Student: A tyrosine on one of the target's strands stands out at this site, flanked by a helix and a loop. The target is a TIGR04282 family arsenosugar biosynthesis glycosyltransferase from an uncultured Pseudoteredinibacter species.

Target: MSKQNQRLLIQFAKWPELGQVKTRMQPHLNVQQSKALHSNLLRFCAGRLYQPQRWQSQLCLAGRSFDPQRDREKVLSELDIQQALQCATQGEGDLGARMKLAAELGLASNKSVVIVGSDCPFIDPSYIEDAFEQLESSSEVVVGPAFDGGYVLIGLASSAVLSVVFDNMPWSQSHLFEKTLAELQNQKVSYSILNRLNDIDRPEDLILLDDVAEAAAWY

Starting minibinder: MRRKDLPAVVDGYYYDEKRGRPRPIMLVIFKEDDDNYEVRFFDYEQPRSVARPGSRATREELEALLRAAERRGGPYVLGPENIERLRRLLER

Predicted starting complex, target first:
């Protein structure tokens, strides 16, 4: 059985609605620039991480209702995404509930699931490969920490650990990563930690895009 | 779980004794009680390993690490923010 049939990469994103994305960039960027930045980051992450010989790829969207099977090509076309990604919707609840459902559904058909956001252009295919390799060898959970105290990546090898990782977490708070590690430790869940990466969320983060050649026209 | 029960996550560098070259590392430090801690060590110049059962450390050992880092006396090289995180852990 090939590794790509056992591996699912899920990219989480909000639908790029004007005024609803990258709002912490205001007033440094206007609302049109923020939508453009979000859309370009979404597209860049999707394209860069699309490795169909290494893993299946899914774009899991919030903020718009659609039928993932019937509407897949329309959704990808509207987002100007050339890659043949699977599509899904995030569902109800807080971020933890939405990631838990996505991971649960993914693990029903795969041995491991990796969830990433759309705000980190520094995640590359080798970072994703490292995550899957850890999940396949000896880790039930893999975490890719962010500098803001959250994470850019969370990987799961078992549905048994989903409540430990996703229930009752301080989403959007600076101690999310520390709390996640505490719960994994307390429940004796095996885990590994990848390199810390920056995401792009605030005006001061824009200087980081100087290291991304493609970013010259993103906003 | 209470905020005081959260681990300290300390980024820094570790000197290789034989070469004196710094390696980027992360320490994850869990407080067990007033005098005892569990420390997990991650080395980012090597293939990443699973977190293994931690090494035990005493308060005295971590205080010595903190003092050495403040003096830049090695083997751990920590920036000011990470020194403060370690200091706050020991104060809890």
């Amino acid at each position: 059985m090939s590794k790509q049939n056992q591996r699912l990469l899920i990219q989480f994103a909000k639908w790029p609605e004007l005024g609803q994305v990258k709002t912490r960039m205001q007033p440094h960027l206007n609302v049109q620039q923020s939508k453009a930045l979000h859309s370009n980051l979404l597209r860049f992450c999707a394209g860069r991480l699309y490795q169909p010989q290494r893993w299946q790829s899914q774009l899991c969207l919030a903020g718009r209702s659609f039928d993932p099977q019937r509407d897949r090509e329309k959704v990808l076309s509207e987002l100007d995404i050339q890659q043949a990604l699977q599509c899904a919707t995030q569902g109800e609840g807080d971020l933890g509930a939405r990631m838990k459902l996505a991971a649960e559904l993914g693990l029903a058909s795969n041995k491991s699931v990796v969830i990433v956001g759309s705000d980190c252009p520094f995640i590359d295919p080798s970072y994703i490969e490292d995550a899957f390799e850890q999940l396949e060898s000896s880790s039930e959970v893999v975490v890719g920490p962010a500098f803001d105290g959250g994470y850019v990546l969370i990987g799961l090898a078992s549905s048994a650990v989903l409540s430990v990782v996703f229930d009752n977490m301080p989403w959007s708070q600076s101690h999310l990563f520390e709390k996640t590690l505490a719960e994994l430790q307390n429940q004796k869940v095996s885990y590994s930690i990848l390199n810390r990466l920056n995401d792009i969320d605030r005006p001061e983060d824009l200087i980081l895009l100087d290291d991304v050649a493609e970013a010259a026209a993103w906003y | 779980m209470r905020r005081k029960d959260l681990p300290a996550v300390v980024d820094g560098y570790y000197y290789d004794e034989k070469r004196g070259r710094p390696r980027p590392i992360m320490l994850v430090i869990f407080k067990e009680d007033d005098d005892n801690y569990e420390v997990r060590f991650f080395d980012y110049e090597q293939p990443r390993s699973v977190a293994r059962p931690g090494s035990r450390a005493t308060r005295e050992e971590l205080e010595a690490l903190l003092r050495a880092a403040e003096r830049r006396g090695g083997p751990y090289v920590l920036g000011p923010e990470n020194i403060e995180r370690l200091r706050r852990l020991l104060e809890r």

Tutor: That is target Tyr191, which shares its strand with Ile193. The helix presents Phe177, Leu181 and Gln185, and the loop carries Arg196. The binder lays its sheet across them. Every structure and binding outcome here is computed, not measured.

Student: Which way does binding move with Asp43Asn/Pro47Gly in the binder?

Tutor: Upward, by prediction, so this candidate becomes the incumbent. Strand position 43 has no lasting target contact either way, while loop residue Gly47 just grazes target Asp130. Binder Met26 gains packing on target Phe177, and binder Arg48 loses a backbone hydrogen bond to Gln134. A more flexible loop or the removal of a negative charge may help the fit.

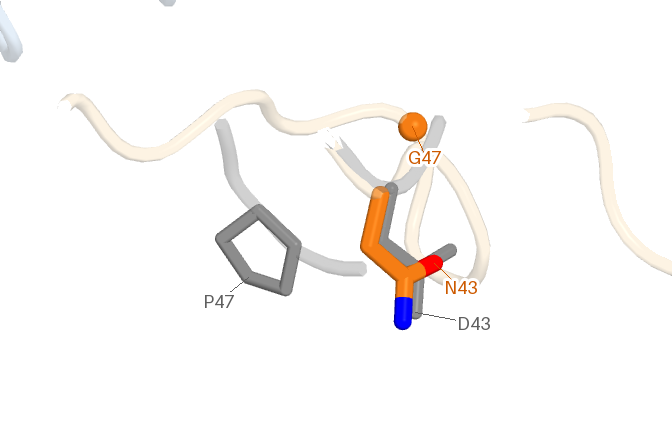
Pro47Gly and Asp43Asn, with old side chains gray and new ones orange; target residues would be blue, but none is close enough to draw. Only one of the repeated predictions is pictured each time, with dashes for its possible hydrogen bonds; the text goes by what most predictions agree on, which may be fewer bonds.

Student: Does Arg40His/Tyr44Phe make the association less stable?

Tutor: No, it is predicted to be more stable, and both changes carry forward. On the binder's third strand, His40 packs on target Tyr191 and hydrogen-bonds to it, as the arginine does. In the following loop, Phe44 gives up the tyrosine's hydrogen bond to the target's Ile193 backbone but still packs on Ile193, Leu194 and Asn195. The ring seems to matter more than the hydroxyl, though neither change can claim the gain alone.

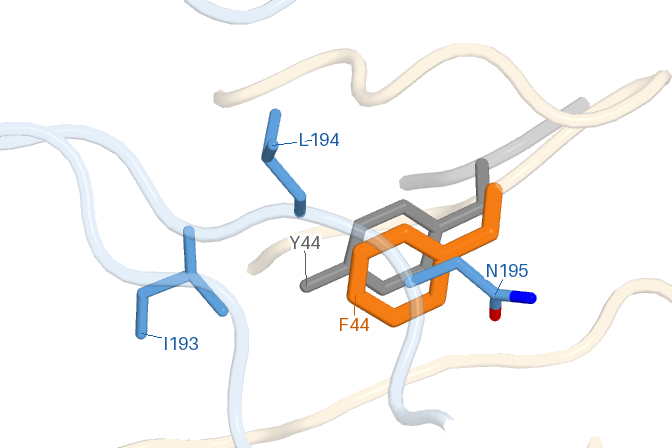
Tyr44Phe beside target Ile193, Leu194 and Asn195.

Student: Would you keep Phe30Trp/Arg48Ala or drop it?

Tutor: Either way; predicted binding hardly shifts, so the incumbent stays. The larger ring at strand position 30 keeps target Leu181 and Gln185 and reaches Ala182. Loop residue Ala48 trades a salt bridge with target Glu133 for packing on Gln134. Backbone hydrogen bonds form with the target's strand, while binder Met1 and Pro7 leave Ala182 and binder Glu38 loses its bond to Gln185. Gains and losses may cancel.

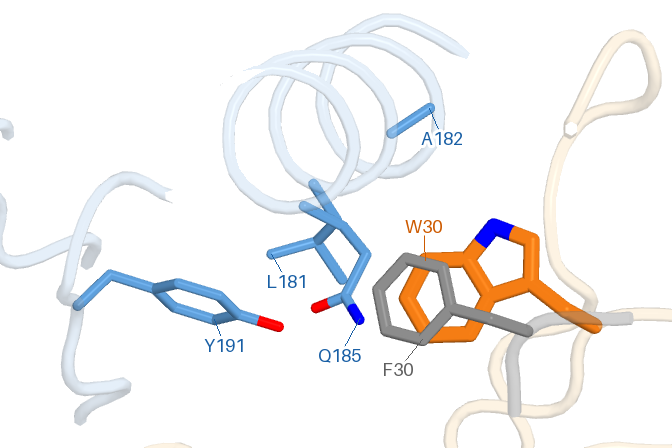
Phe30Trp with target Leu181, Ala182, Gln185 and Tyr191.

Student: In which direction does Lys18Ala/Arg23Ile/Asp35Glu/Gly54Pro take binding?

Tutor: Predicted binding improves, making this the incumbent. None of these positions holds on to the target, although binder Met1 now packs on target Lys179. Isoleucine suits a strand and proline can stiffen a loop, so the binder's own fold may benefit, but the contacts don't settle it.

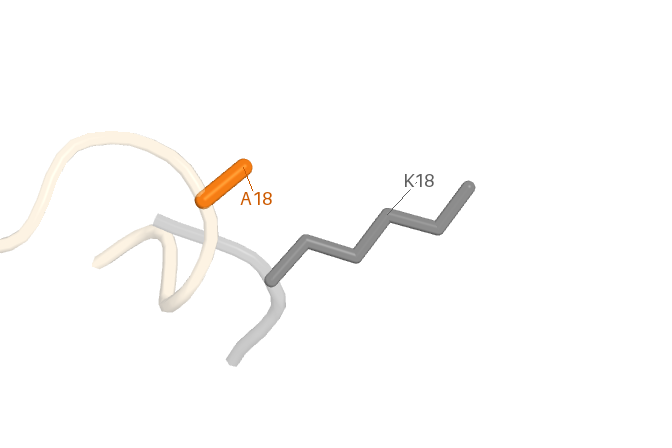
Lys18Ala, with no target residue near enough to draw.

Student: Is the complex less stable with Met1Pro/Met26Arg?

Tutor: Yes, far less in the prediction, and the incumbent stands. Pro1 loses the contact with target Lys179. On the second strand, Met26 packs on target Phe177 and Ile193. Arginine keeps Ile193 and bonds to the Leu194 backbone, but loses Phe177 and brings its charge near target Arg196. Lost hydrophobic packing and repulsion are plausible causes, though Pro1 may contribute.

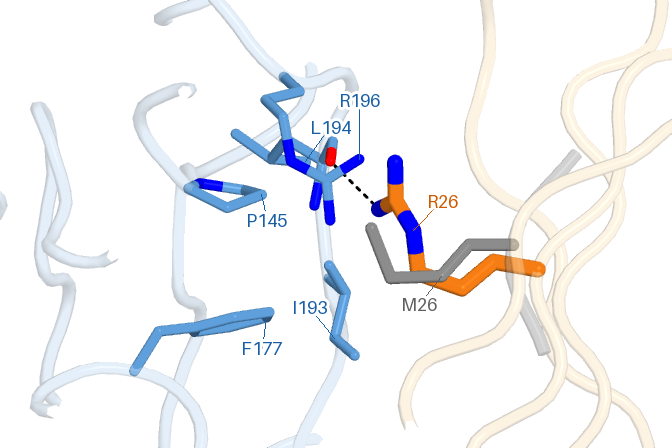
Met26Arg among target Pro145, Phe177, Ile193, Leu194 and Arg196.

Student: Is Pro22Tyr/Ile29Val one to keep?

Tutor: It makes little predicted difference, so we stay with the incumbent. Neither loop position 22 nor strand position 29 engages the target, before or after.

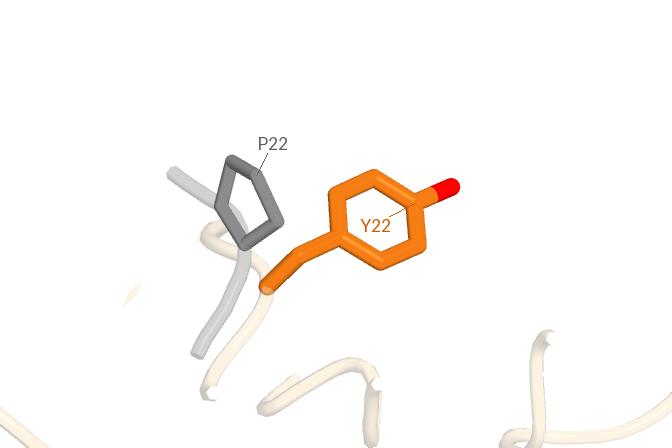
Pro22Tyr, with no target residue in drawing range.

Student: Does binding go up or down with Thr58Ser/Arg85Lys?

Tutor: Neither, in the model, and the changes are set aside. Strand position 58 has no steady target contact. Lys85, on a binder helix, leaves a positive charge near target Arg196, just as arginine does.

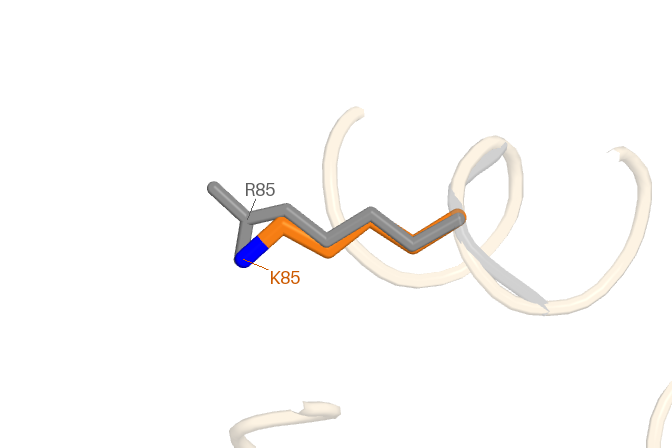
Arg85Lys, shown without target residues because none is close enough.

Student: Does Phe30Leu/His40Phe/Phe44Trp/Ser49Arg destabilize the association?

Tutor: Yes, the prediction is far worse, and the candidate is discarded. It has no reliable docked arrangement, so only the old contacts can be read. Phe30 packs on the target's helix, His40 on Tyr191, and Phe44 on Ile193 through Asn195. Loop residue Ser49 makes backbone hydrogen bonds to target Asp130 and Gln134, bonds to the Ile193 backbone and touches Leu194. Arginine may not fit that niche, but any of these changes could be responsible.

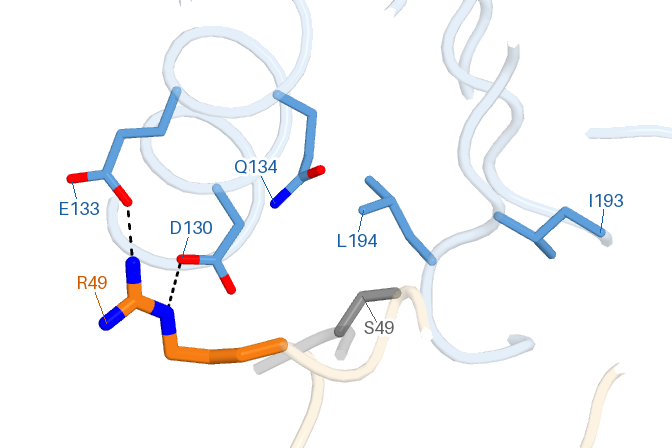
Ser49Arg with target Asp130, Glu133, Gln134, Ile193 and Leu194.

Student: Keep or drop Ile29Val/Arg85Lys?

Tutor: Either would do; expected binding is about level, and the incumbent remains. Val29 makes no target contact, and this time Lys85 is no longer consistently near target Arg196. Easing that like-charge approach brings no evident benefit.

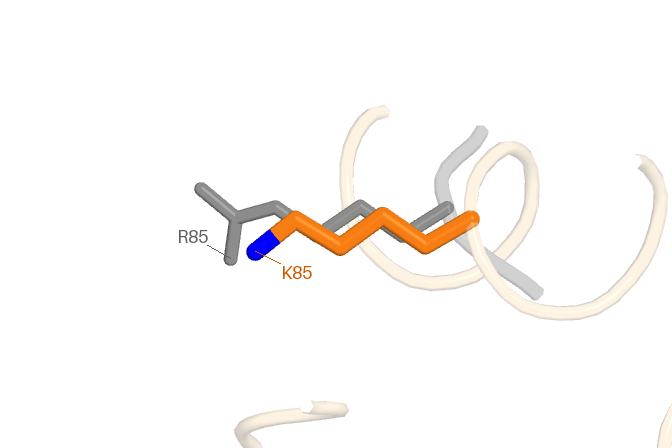
Arg85Lys, with no target residue close enough to appear.

Student: Which way does Pro22Tyr/Ile23Arg send binding?

Tutor: Sharply downward in the prediction, so it isn't adopted. Neither position contacts the target, yet binder Phe44 loses its packing on target Ile193. Tyr22 is tolerated alongside Val29, which casts suspicion on Arg23 or on the pairing. The starting design also has Arg23, so any effect is probably indirect and may depend on its neighbours.

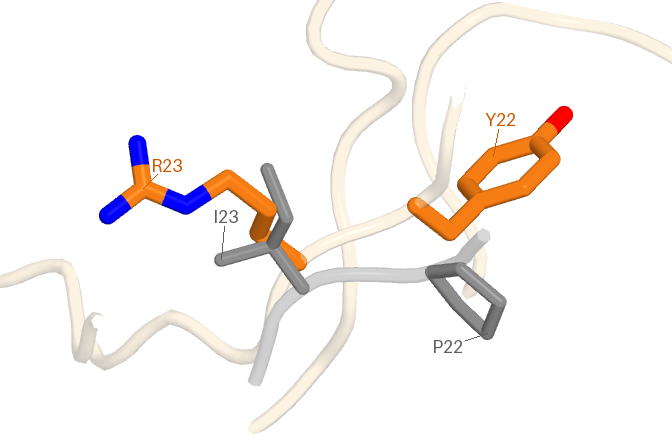
Pro22Tyr and Ile23Arg, with no target residue near enough to show.

Student: Does Arg3Glu/Arg85Lys loosen the complex?

Tutor: No, modelled stability is about the same, and the incumbent holds. Position 3, in the binder's opening loop, has no steady partner in either design, which may be why reversing its charge is tolerated. Lys85 again lies near target Arg196.

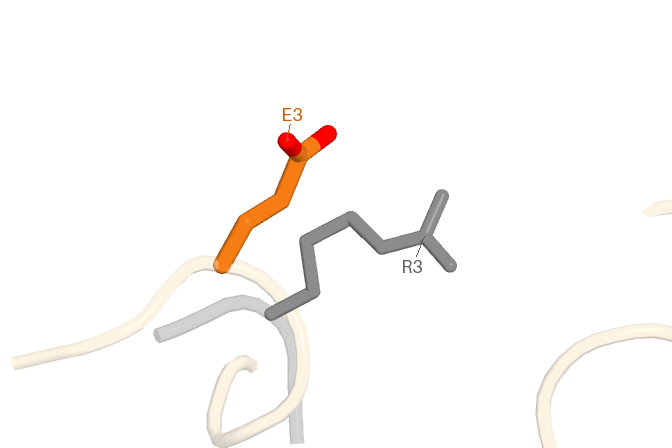
Arg3Glu, with no target residue within drawing distance.

Student: Would you keep Leu6Trp/His40Ser?

Tutor: Drop it; predicted binding suffers badly. In the opening loop, Leu6 nestles against target His175, Glu178 and Lys179, and tryptophan loses that seat, perhaps through bulk. Ser40 only brushes target Tyr191, without the hydrogen bond. Binder Phe42 also leaves Tyr191, and Met1 leaves Lys179. Separate parts of the interface give way, so the blame can't be assigned.

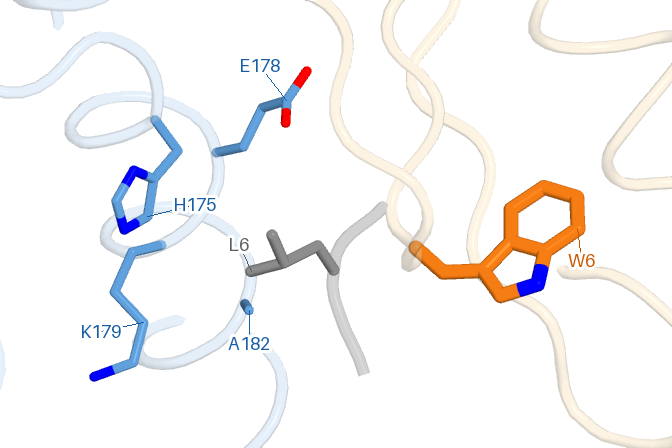
Leu6Trp with target His175, Glu178, Lys179 and Ala182.

Student: What direction do you expect for Pro7Tyr/His40Phe?

Tutor: Steeply downward, so the incumbent is unchanged. Loop residue Tyr7 loses proline's packing on target Ala182. Phe40, whose ring has no polar atom for hydrogen bonding, leaves target Tyr191 for Gln185. The binder shifts: its Arg3 and Lys4 find target Asn186, and Arg3 pairs with Glu183, while Leu6 loses His175 and Lys179. The new contacts apparently don't compensate.

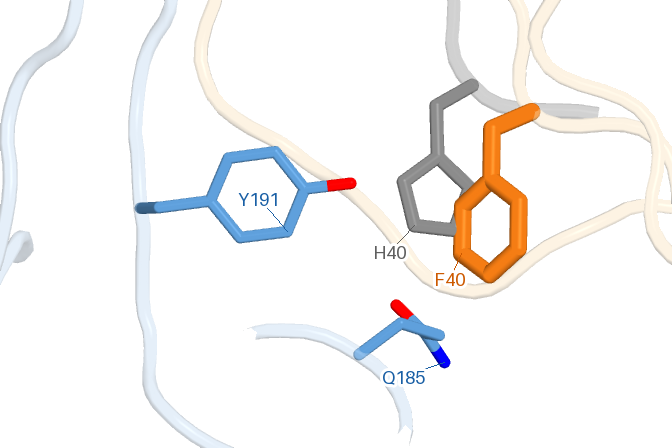
His40Phe with target Gln185 and Tyr191.

Student: Is the association less stable with Leu6Asp/His40Tyr?

Tutor: Yes, much less by prediction, and it is rejected. Asp6 retains only target Lys179, and its charge may sit poorly near Glu178. Tyr40 packs on and bonds to target Gln185 instead of Tyr191, while binder Glu38 loses its own bond to Gln185. The binder shifts much as it does with Pro7Tyr/His40Phe. That suggests a six-membered ring fits poorly at position 40, although it never appears as a lone change.

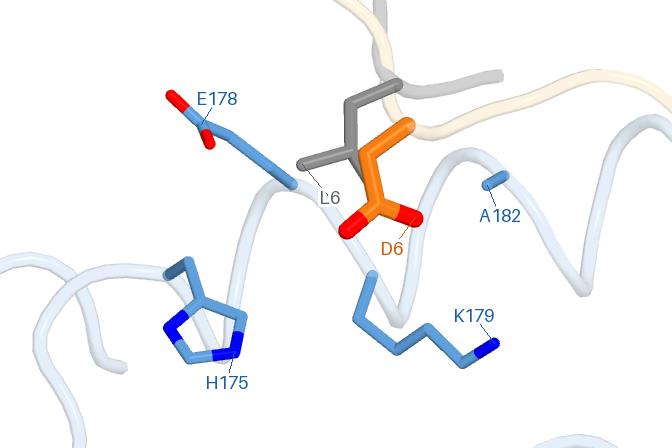
Leu6Asp with target His175, Glu178, Lys179 and Ala182.

Student: And Val9Ser/Asp11Arg, keep or drop?

Tutor: Drop it; computed binding falls a long way. Both sit on the binder's first strand. Ser9 exchanges valine's packing on target Phe177 for hydrogen bonds with Glu178. Arg11 replaces a salt bridge to target Arg196 with a meeting of positive charges. Either could hurt.

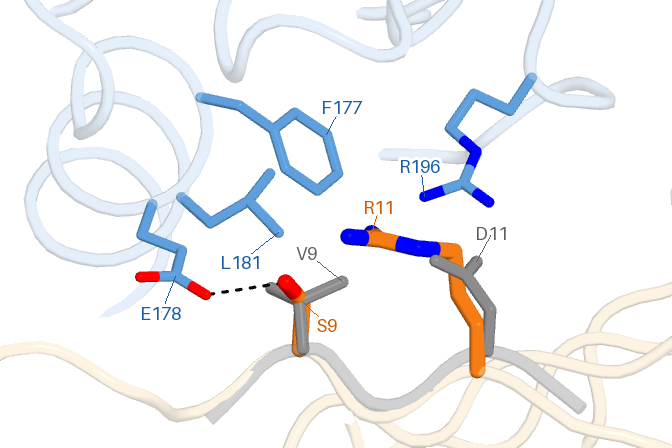
Val9Ser and Asp11Arg with target Phe177, Glu178, Leu181 and Arg196.

Student: Which design comes out best overall?

Tutor: The one carrying Lys18Ala/Arg23Ile/Asp35Glu/Arg40His/Asp43Asn/Tyr44Phe/Pro47Gly/Gly54Pro. It is predicted to bind far better than the start, with a confidently modelled interface.

Final minibinder: MRRKDLPAVVDGYYYDEARGRPIPIMLVIFKEDDENYEVHFFNFEQGRSVARPPSRATREELEALLRAAERRGGPYVLGPENIERLRRLLER

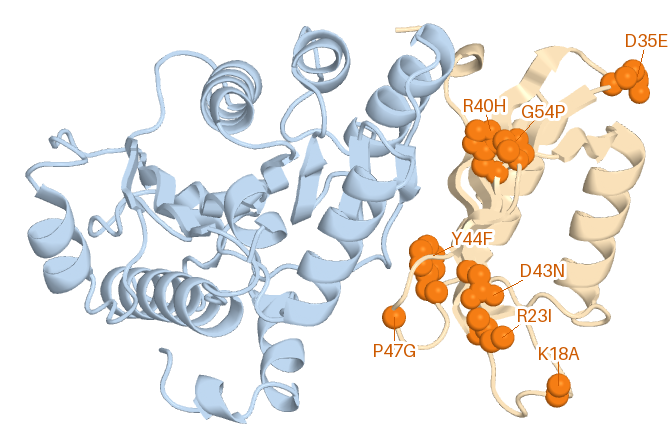
The final complex, with the target pale blue, the binder pale orange and side chains that differ from the start as orange spheres.

Student: So what does this target want from a binder?

Tutor: The predictions favor a hydrophobic centre: binder Val9 and Met26 on target Phe177, Val28 and Phe30 on Leu181, and Phe42 and Phe44 around Ile193. At position 40 they favor a side chain that both packs on and hydrogen-bonds to target Tyr191, as histidine does. Around the rim, the best design sets Leu6 and Pro7 against the target's helix, Asp11 against Arg196, Glu38 against Gln185, Arg48 against Glu133 and a small Ser49 by Leu194.

They argue against polar replacements facing Phe177, arginine at 11 or 26 beside Arg196, bulk or negative charge at 6, bulk at 7, and serine, phenylalanine or tyrosine at 40. Those warnings all come from combined changes, so each is an inference. Positions away from the target, such as 23, also deserve care, since they may shape how the binder presents its sheet.